# Antibody replacements at an acidic loop of a DUF4926 protein

The most distinctive residue of this site was an aspartate in an acidic loop, held by hydrogen bonds from both CDR-H2 and CDR-H3 of the starting antibody Fv. It belonged to the target, a DUF4926 domain-containing protein from Pseudomonadota. All structures and binding changes described here were predicted by computation, and none was observed experimentally.

Target sequence: MALKFVVCVQKEGLGDFDGDDLTIGRLYEIVEEDAGHGMARVIDDSGEDFLYPTTCFEAVSVSEPTAHRLHEMLALAA

Starting Fv: VH: QVQLQESGPGLVKPSQTLSLTCSFSGFSSSLGMSGAGWIRQPSGKGLEWLAHISRSGSINYNPSLKSRLTISKDTSKNQVSLKITSVTAADTAVYFCARLSSAFLAFSSWGQGTLVTVSS VL: DIQMTQSTSSLSASVGDRVTITCRASQSINNYLNWYQQKPGKAVKLLIYWAEYLKSGVPSRFSGSGSGTDYTLTISSLQQEDFATYFCQQSFNNRITFGQGTKLEIK

In silico complex, binder last:
């Protein structure tokens, strides 16, 4: 399965939550792009995966070697 | 993975202040300490939310207990603390801290709990 | 305050059974509903969040459903390790209430 990434570009549409586990401009690994109801599952700043509106993100295309490097880097940061 | 450990006095006398500390570990240092909350459970009873504090510092208290509660965090020590003033036997419980997910206000990781007994 | 009612406090079942645990809110909570598992001597575990979404690492035999005021947790084929107490919790309006719990016991 190809590794996929997004960048958080805004935190509107989170309802009653303040989105403290997302940081605008930060790169996130996506676990499930279409989790239904306009939601995506991402590994957030906690290191755990949760659902967020897809409108919070923009997709990032990277080469496969870079994707694997990013996966390792984000796992270490988590 | 985030790990949490409660620390408390074990035994507290009535009318005193109960102080609890939750220590976080296992999170990325570049991301900082997450939000947290305190939940208690008297023996044989259900769970009662006490308070939570977000990563950004927003605080919410259980309104039935608000006048007796103070939650705070110390990001330099990776700790969240709770104080409960004027304790009575009704405050005897296991006290849990838990990591709070801000997206759904879900307690995603919990400590093992620490028993606090209020007795003369 | 939003009251959360788990109408069944104790439920007996056998390994392999399909089990349903219910939770009712005193007002609509718009799927801001989480489910937890508690076993003696173990940390409480988040199972389901936002009514229906399985937390990573939770077995697929667990599922959640419901809307408005009525929510359910289902275990499709009960395993020995699933005997525990289950709590629902609402988070609508930045306040938190738990149901009373449903203890699932071996028959």
């Amino acid at each position: 399965m190809a590794l996929k990434f997004v960048v958080c570009v805004q935190k509107e549409g989170l309802g009653d939550f303040d989105g403290d586990d997302l940081t605008i401009g930060r790169l996130y690994e996506i676990v499930e792009e279409d989790a239904g109801h306009g939601m995506a599952r991402v590994i957030d700043d906690s290191g755990e995966d949760f659902l967020y509106p897809t409108t919070c993100f923009e997709a990032v295309s990277v080469s496969e070697p870079t994707a694997h490097r990013l996966h390792e880097m984000l796992a270490l940061a988590a | 993975q985030v790990q949490l450990q409660e620390s408390g006095p074990g035994l507290v006398k009535p009318s005193q202040t109960l102080s609890l500390t939750c220590s976080f570990s296992g999170f990325s240092s570049s991301l900082g300490m997450s939000g947290a909350g305190w939940i208690r459970q008297p023996s044989g009873k259900g769970l009662e939310w006490l308070a939570h504090i977000s990563r950004s510092g927003s605080i919410n208290y259980n309104p039935s207990l608000k006048s007796r509660l103070t939650i705070s965090k110390d990001t330099s020590k990776n700790q969240v603390s709770l104080k409960i003033t004027s304790v009575t036997a009704a405050d005897t419980a296991v006290y849990f801290c838990a990591r709070l997910s801000s997206a759904f206000l879900a307690f995603s990781s919990w400590g093992q709990g620490t028993l606090v007994t209020v007795s003369s | 305050d939003i009251q959360m009612t788990q109408s069944t406090s104790s439920l007996s079942a056998s390994v392999g059974d399909r089990v349903t645990i219910t939770c009712r809110a005193s007002q609509s909570i718009n799927n801001y509903l989480n489910w937890y598992q508690q076993k003696p001597g173990k940390a409480v575990k988040l199972l389901i969040y936002w009514a229906e979404y399985l937390k990573s690492g939770v077995p697929s035999r667990f599922s959640g459903s419901g809307s408005g005021t009525d929510y359910t947790l289902t275990i499709s084929s009960l395993q020995q390790e699933d005997f525990a107490t289950y709590f629902c919790q609402q988070s609508f309006n930045n306040r938190i209430t738990f149901g009373q719990g449903t203890k699932l016991e071996i028959k």

Antibody residues are labelled heavy or light and numbered sequentially along each chain, without a standard antibody scheme.

That aspartate was target Asp20, and its neighbour Asp21 formed a salt bridge with heavy Arg99. In the same loop, target Phe17 lay against heavy Phe104 and light Tyr32. A target strand running through Glu48, Phe50 and Leu51 offered a mixed acidic and hydrophobic surface, covered by CDR-H3 and the region around CDR-L2. Each round began from the best design so far, called the template.

## Round 1

Heavy Ser108→Gly removed a CDR-H3 side chain that hydrogen-bonded to target Glu48 and rested against Phe50. Predicted affinity was lower, and the starting design remained the template. The variant could not be placed reliably on the target, but losing the hydroxyl and making the backbone more flexible were both plausible costs.

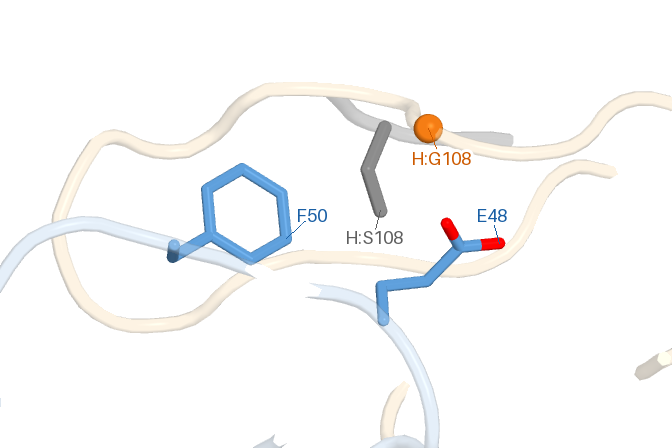
Heavy Ser108→Gly near target Glu48 and Phe50, with the old side chain in gray, the new residue in orange and target residues in blue. Only one of the repeated predictions is pictured each time, with dashes for its possible hydrogen bonds; the discussion ignores those that don't recur across predictions.

## Round 2

Heavy Ser101→Asp put a charge on a CDR-H3 residue that lay against target Phe50. The replacement was predicted to weaken binding greatly and was dropped. No dependable complex emerged. Repulsion was a likely cause, since target Asp21 and Asp44 were close to the position of the new carboxylate.

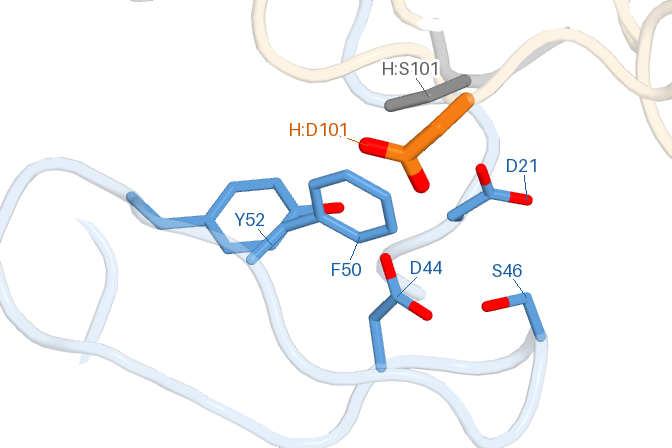
Heavy Ser101→Asp with target Asp21, Asp44, Ser46, Phe50 and Tyr52.

## Round 3

Heavy Ser102→Asn and heavy Phe104→Pro changed CDR-H3 together. The serine had hydrogen-bonded to the backbone of target Asp20 and Asp21, while the phenylalanine touched Phe17 and Leu51. The pair gave a predicted loss and was not kept. Its binding geometry was uncertain. Asparagine may have fitted poorly against the acidic loop, or proline may have cost aromatic packing and bent CDR-H3.

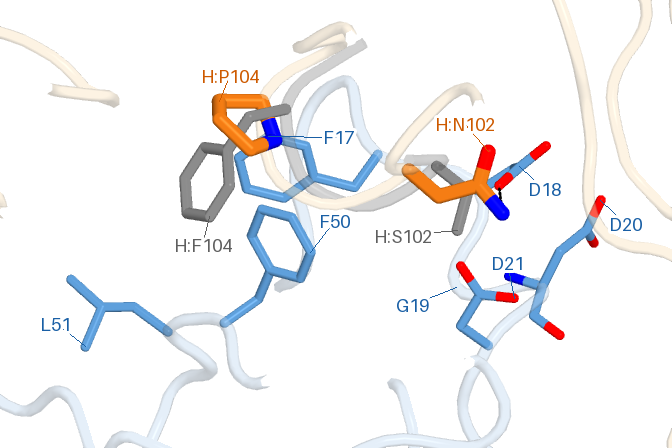
Heavy Ser102→Asn and Phe104→Pro with target Phe17 through Asp21, Phe50 and Leu51.

## Round 4

Light Tyr49→Arg, in the framework, came with light Tyr53→Trp in CDR-L2. Tyr49 had hydrogen-bonded to target Arg41 and covered Phe50 and Leu51. Tyr53 had also touched target Leu51, with hydrogen bonds to His37 and the Ala35 backbone.

Predicted affinity was much lower, so both tyrosines stayed. There was no trustworthy structure to inspect, but the new arginine might have been repelled by target Arg41, and tryptophan lacked the tyrosine's hydroxyl.

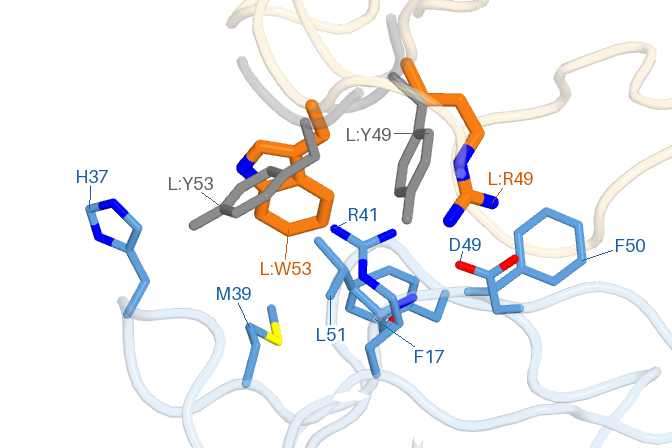
Light Tyr49→Arg and Tyr53→Trp among target His37, Arg41, Phe50 and Leu51.

## Round 5

Heavy Ser102→Arg replaced the serine bonded to the acidic loop's backbone, and light Asn93→Tyr altered a CDR-L3 residue that only grazed target Asp16. Together they were predicted to weaken binding, and the template was unchanged. The new contacts could not be assigned. A long arginine may have been hard to accommodate so close to the target backbone, though the tyrosine could also have contributed.

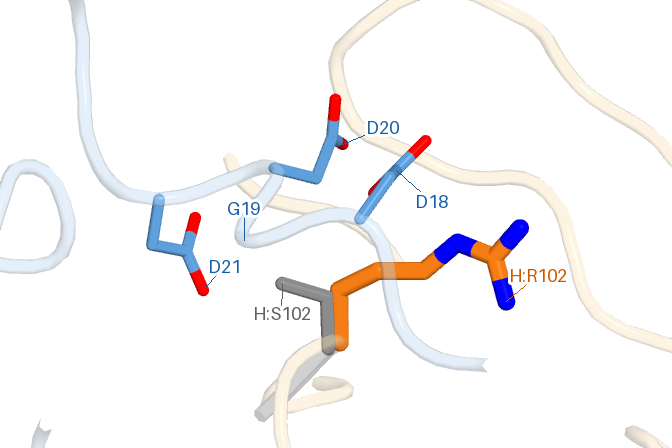
Heavy Ser102→Arg beside target Asp18, Gly19, Asp20 and Asp21.

## Round 6

Heavy Ser56→Tyr was paired with heavy Phe104→Leu. Ser56, in CDR-H2, had held target Asp20 through both its hydroxyl and its backbone, and Phe104 had met target Phe17 and Leu51. A large predicted loss ruled the pair out. The model found no convincing arrangement; tyrosine could have crowded target Asp20, while leucine offered less packing surface than a phenyl ring.

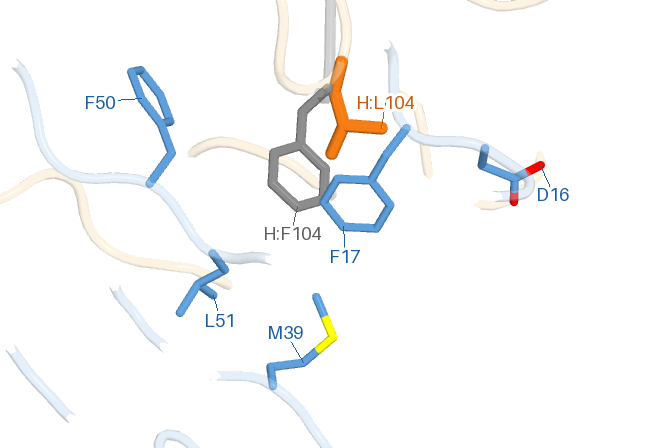
Heavy Phe104→Leu with target Phe17, Met39, Phe50 and Leu51.

## Round 7

Heavy Leu31→Ile moved the branch point of a CDR-H1 side chain that leaned on target Arg26 and Asp45. Predicted affinity was higher, and this variant became the template.

The isoleucine kept the contact with target Asp45 but exchanged Arg26 for Ala77 and Ala78 at the target's C-terminus. Heavy Arg55 also gained a hydrogen bond to the backbone of target Asp45. The alanine methyl groups probably made better partners for a compact aliphatic side chain than the arginine had.

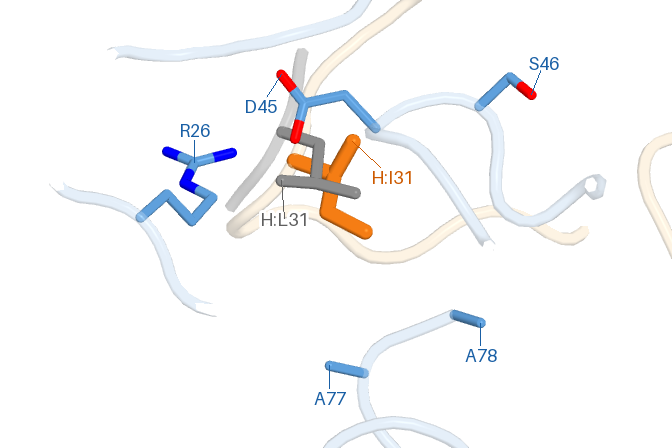
Heavy Leu31→Ile among target Arg26, Asp45, Ala77 and Ala78.

## Round 8

Light Tyr53→Asp replaced the ring that hydrogen-bonded to target His37 and lay over Leu51. The result was a predicted loss, and the tyrosine was retained. Aspartate still touched target Leu51 but no longer bonded to His37. It was probably too short to reach the histidine, and its charge was a poor match for leucine.

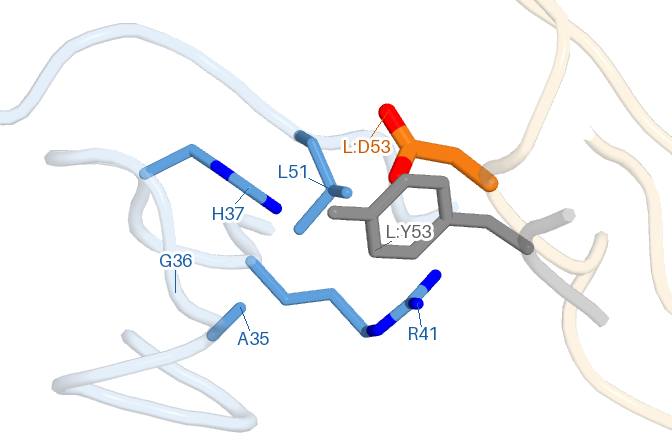
Light Tyr53→Asp near target His37, Arg41 and Leu51.

## Round 9

Heavy Ser102→Met was combined with light Lys55→Gly. In this template the serine touched target Asp20 and hydrogen-bonded with Asp21, while the CDR-L2 lysine formed a salt bridge with target Glu48 and ran alongside Phe50. The combination was predicted to weaken binding sharply and was discarded. No reliable binding mode was found, perhaps because polar anchors on both the loop and the strand had gone at once.

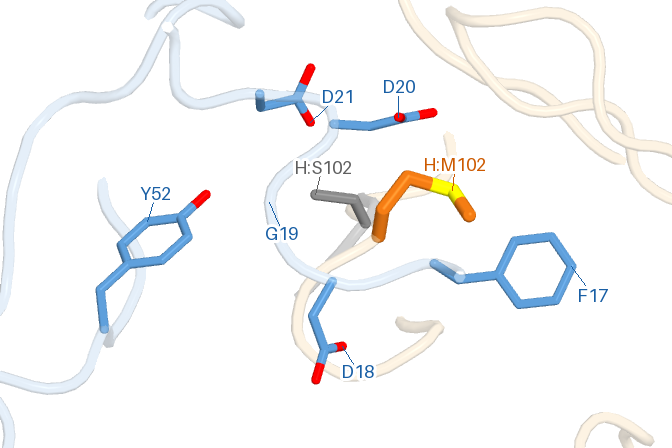
Heavy Ser102→Met with target Phe17 through Asp21 and Tyr52.

## Round 10

Light Lys55→Arg came with light Ile96→Trp. The lysine had paired with target Glu48 and touched Phe50, whereas the CDR-L3 isoleucine had made no lasting contact with the target. The predicted gain was large, and both replacements joined heavy Ile31 in the template.

Light Arg55 preserved the salt bridge, light Trp96 reached target Phe17, and the antibody shifted on the site. Target Asp20 lost its hydrogen bonds to heavy Ser54 and the heavy Ser56 backbone, and instead met heavy Ser34 and bonded to the heavy Gly35 backbone. Heavy Ser56 picked up target Asp18, while heavy Arg55 released the backbone of target Asp45.

A broad indole against target Phe17 was an attractive explanation. Neither replacement was tried alone, however, so the credit could not be divided between them.

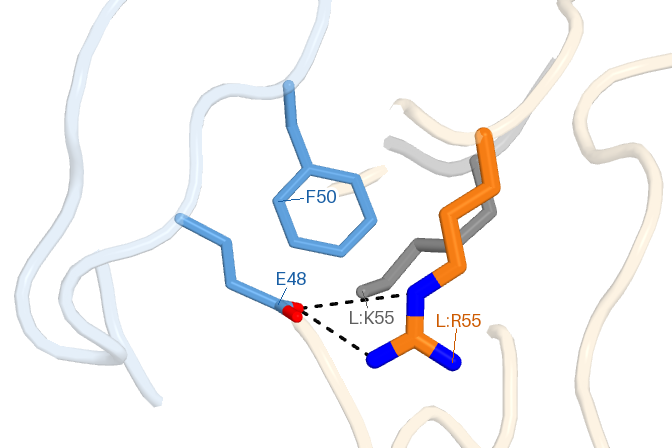
Light Lys55→Arg with target Glu48 and Phe50, the old binder superimposed on the new pose.

## Round 11

Heavy Ser28→Gly, in CDR-H1, accompanied heavy Ile59→Leu in CDR-H2. The serine had touched target Ala77 and hydrogen-bonded to its backbone; the isoleucine had only brushed target Phe17. Predicted affinity was essentially unchanged, and the template stood.

The glycine skimmed the target's C-terminal residues, and the leucine remained marginal. Heavy Ile31 traded target Ala77 for Arg26. Both replaced positions seemed tolerant, although opposing effects could have cancelled.

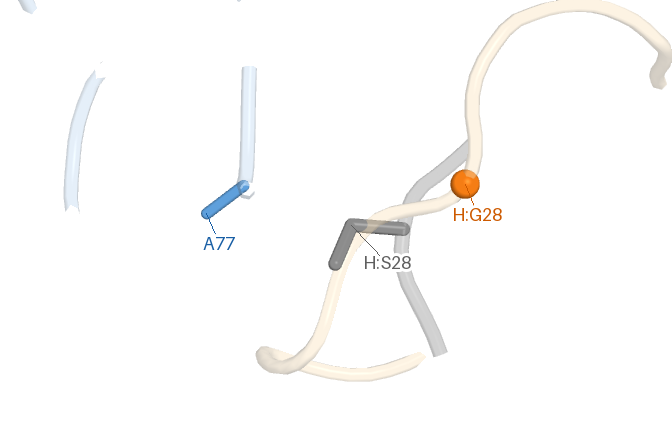
Heavy Ser28→Gly beside target Ala77.

## Round 12

Heavy Arg55→Pro changed a CDR-H2 residue whose backbone hydrogen-bonded to target Asp20 and whose positive charge sat close to target Arg26. Predicted affinity fell steeply, and the arginine stayed. The resulting complex was too uncertain to read. Proline has no amide hydrogen to donate and restricts loop geometry, which probably outweighed any relief from charge repulsion.

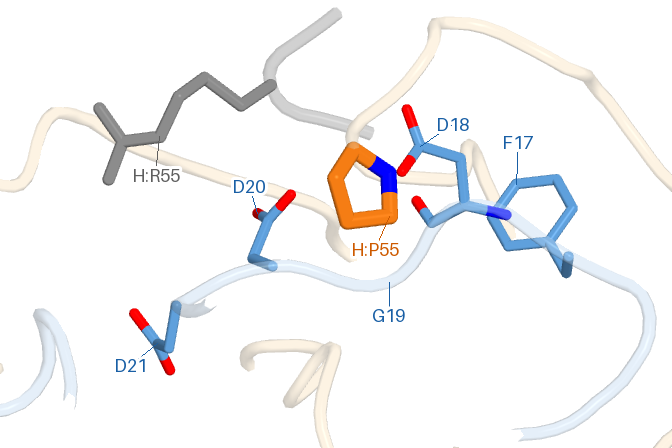
Heavy Arg55→Pro with target Phe17 through Asp21, the variant superimposed on the earlier design's pose.

## Round 13

Heavy Arg99→Tyr exchanged the CDR-H3 salt-bridge partner of target Asp21 for a neutral aromatic residue. This brought a large predicted loss and was not carried forward. Although no credible pose was obtained, the simplest inference was that the carboxylate needed a positive partner, which tyrosine could not supply.

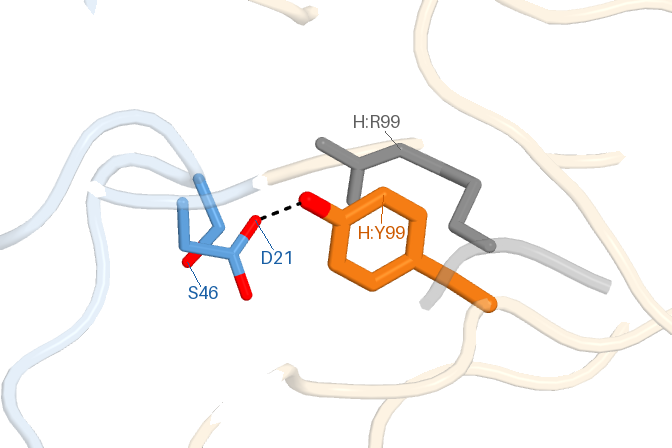
Heavy Arg99→Tyr near target Asp21 and Ser46.

## Round 14

Heavy Ser54→Asn was made with heavy Phe104→Trp. Since round 10, the CDR-H2 serine had rested against target Phe17, and the phenylalanine had sat among target Leu14, Met39 and Pro53. Predicted affinity was far lower, so neither replacement was kept.

Asparagine hydrogen-bonded to target Asp18. Tryptophan touched target Phe17, Met39, Phe50 and Leu51 and bonded to the Leu51 backbone. The antibody moved, however, separating heavy Ser34 and Gly35 from target Asp20, and heavy His52 from target Phe17. The new contacts apparently did not compensate for the disturbed hold on the loop.

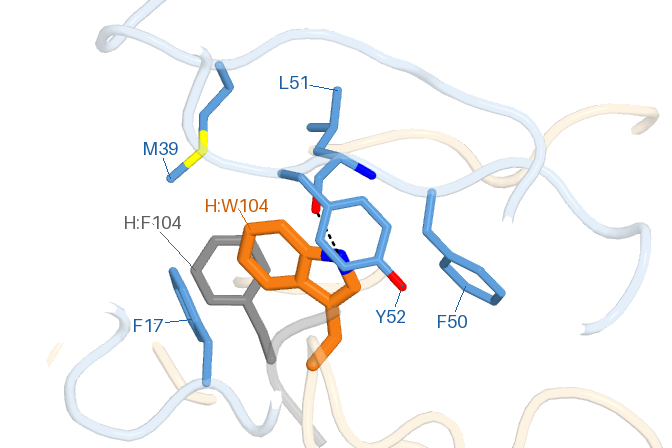
Heavy Phe104→Trp with target Phe17, Met39, Phe50 and Leu51, the old binder superimposed on the new pose.

## Round 15

Heavy Ile31→Trp enlarged the side chain touching target Asp45 and Ala77, while light Asn94→Arg lengthened a CDR-L3 residue in glancing contact with target Asp16. The pair was predicted to weaken binding substantially and was set aside.

Tryptophan lay against target Arg26 instead, and arginine met target Asp16, hydrogen-bonding to its backbone. Heavy Ser102 rearranged its contacts, and target Asp20 lost both its contact with heavy Ser34 and its main-chain hydrogen bond with heavy Leu100. Either larger residue might have unsettled the loop's fit.

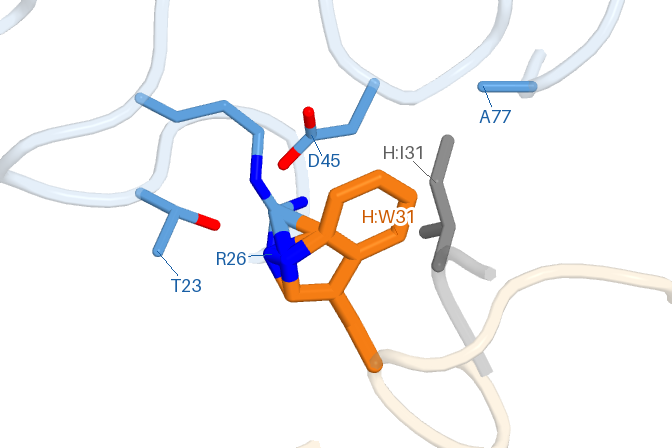
Heavy Ile31→Trp among target Thr23, Arg26, Asp45 and Ala77.

## Round 16

Heavy Ser108→Thr added a methyl group to a residue that by now only brushed target Phe50. Predicted binding stayed about level, and the template kept its serine. Threonine made fuller contact with the ring, evidently to little benefit. Taken with round 1, this suggested that a small hydroxyl-bearing residue suited the position, though glycine had been tried before the antibody shifted.

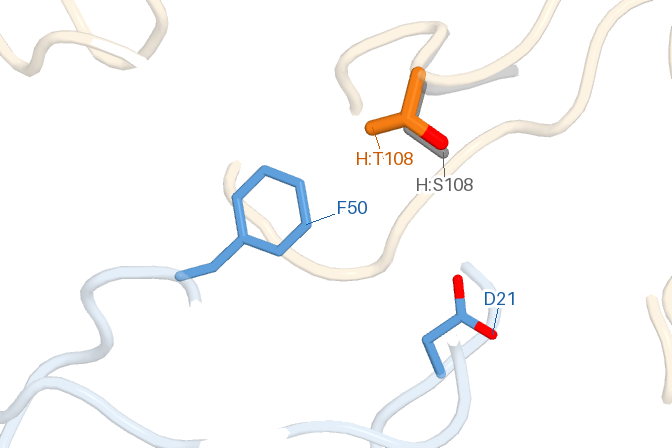
Heavy Ser108→Thr with target Asp21 and Phe50.

## Round 17

Heavy Arg99→Pro and heavy Phe104→Pro replaced, respectively, the partner of target Asp21 and the ring lying among target Leu14, Met39 and Pro53. The predicted loss was large, leaving the template as it was.

Heavy Pro99 made no persistent target contact, and heavy Pro104 touched target Phe50 instead. The antibody shifted, giving up CDR-H1 contacts with target Asp20 and Ala77 while gaining others. The missing salt bridge was a likely contributor, consistent with round 13, but the lost ring and a reshaped CDR-H3 may also have mattered.

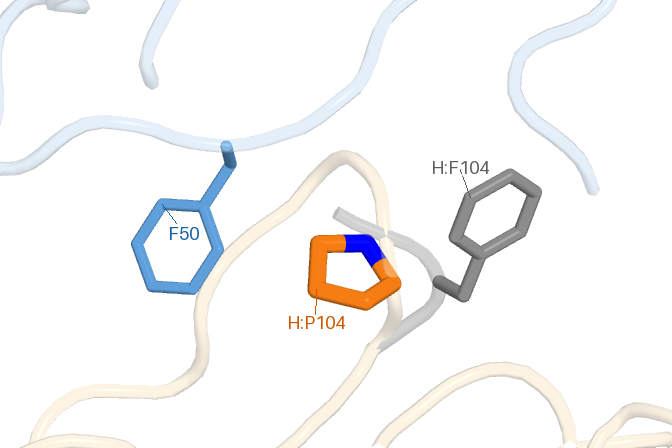
Heavy Phe104→Pro beside target Phe50, the old binder superimposed on the new pose.

## Round 18

Heavy Leu105→Trp enlarged a CDR-H3 side chain nestled against target Gly15 and Phe17. Predicted affinity was much lower, and leucine was retained.

Tryptophan kept both contacts and added a hydrogen bond to the backbone of target Leu14. Elsewhere some contacts formed and others broke, including the main-chain hydrogen bond between heavy Ser102 and target Asp20, which was lost. Crowding of the loop was possible, but the contacts did not clearly explain so large an effect.

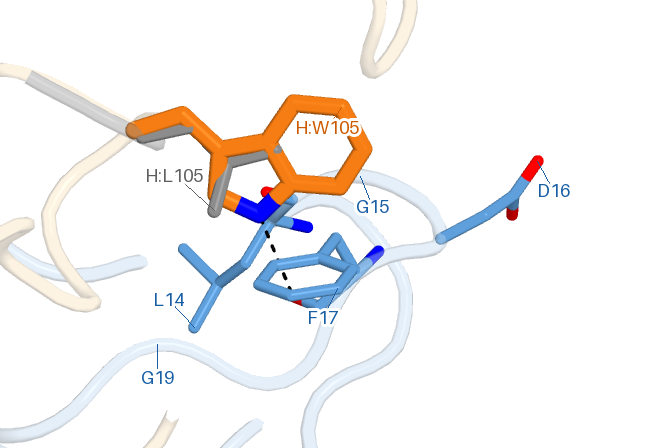
Heavy Leu105→Trp with target Leu14, Gly15, Asp16, Phe17 and Gly19.

## The final design

The best design was the template from round 10, carrying heavy Leu31→Ile, light Lys55→Arg and light Ile96→Trp. Its predicted affinity was far higher than that of the start, and its interface was modelled with confidence.

Final Fv: VH: QVQLQESGPGLVKPSQTLSLTCSFSGFSSSIGMSGAGWIRQPSGKGLEWLAHISRSGSINYNPSLKSRLTISKDTSKNQVSLKITSVTAADTAVYFCARLSSAFLAFSSWGQGTLVTVSS VL: DIQMTQSTSSLSASVGDRVTITCRASQSINNYLNWYQQKPGKAVKLLIYWAEYLRSGVPSRFSGSGSGTDYTLTISSLQQEDFATYFCQQSFNNRWTFGQGTKLEIK

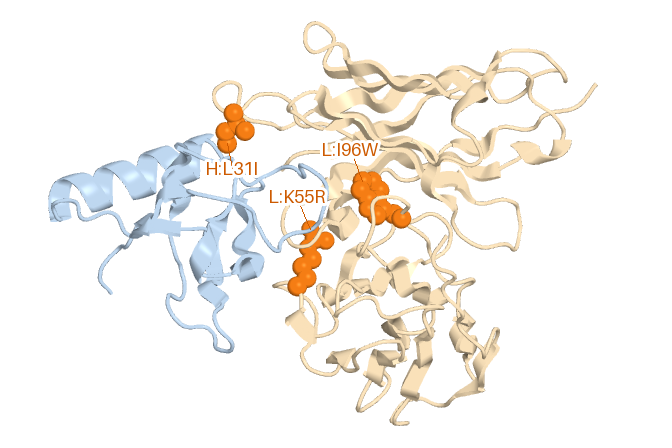
The whole final complex, with the target in pale blue, the antibody in pale orange and the side chains that differ from the start as orange spheres.

## What this target wanted from a binder

At the acidic loop, the predictions favored small residues and available backbone groups. Target Asp20 was held by the backbones of heavy Gly35, Arg55, Leu100 and Ser102. Positive side chains were favored where they had a specific partner: heavy Arg99 for target Asp21, and light Arg55 for target Glu48.

The favored design also surrounded target Phe17, notably with light Trp96 and heavy His52, Leu100 and Leu105. Heavy Phe104 covered target Leu14, Met39 and Pro53, while light Tyr49 and Tyr53 lay over the strand around target Leu51. Near the target's C-terminus, isoleucine was preferred to leucine at heavy position 31.

Single replacements argued against aspartate at heavy 101 or light 53, proline at heavy 55, tyrosine at heavy 99, tryptophan at heavy 105 and glycine at heavy 108. Every variant that replaced heavy Ser102 or Phe104 also had lower predicted affinity, although each carried a second change. Overall, the predictions favored preserving the salt bridges and the close backbone fit to the acidic loop, and adding aromatic bulk only where the existing side chain fell short of the target.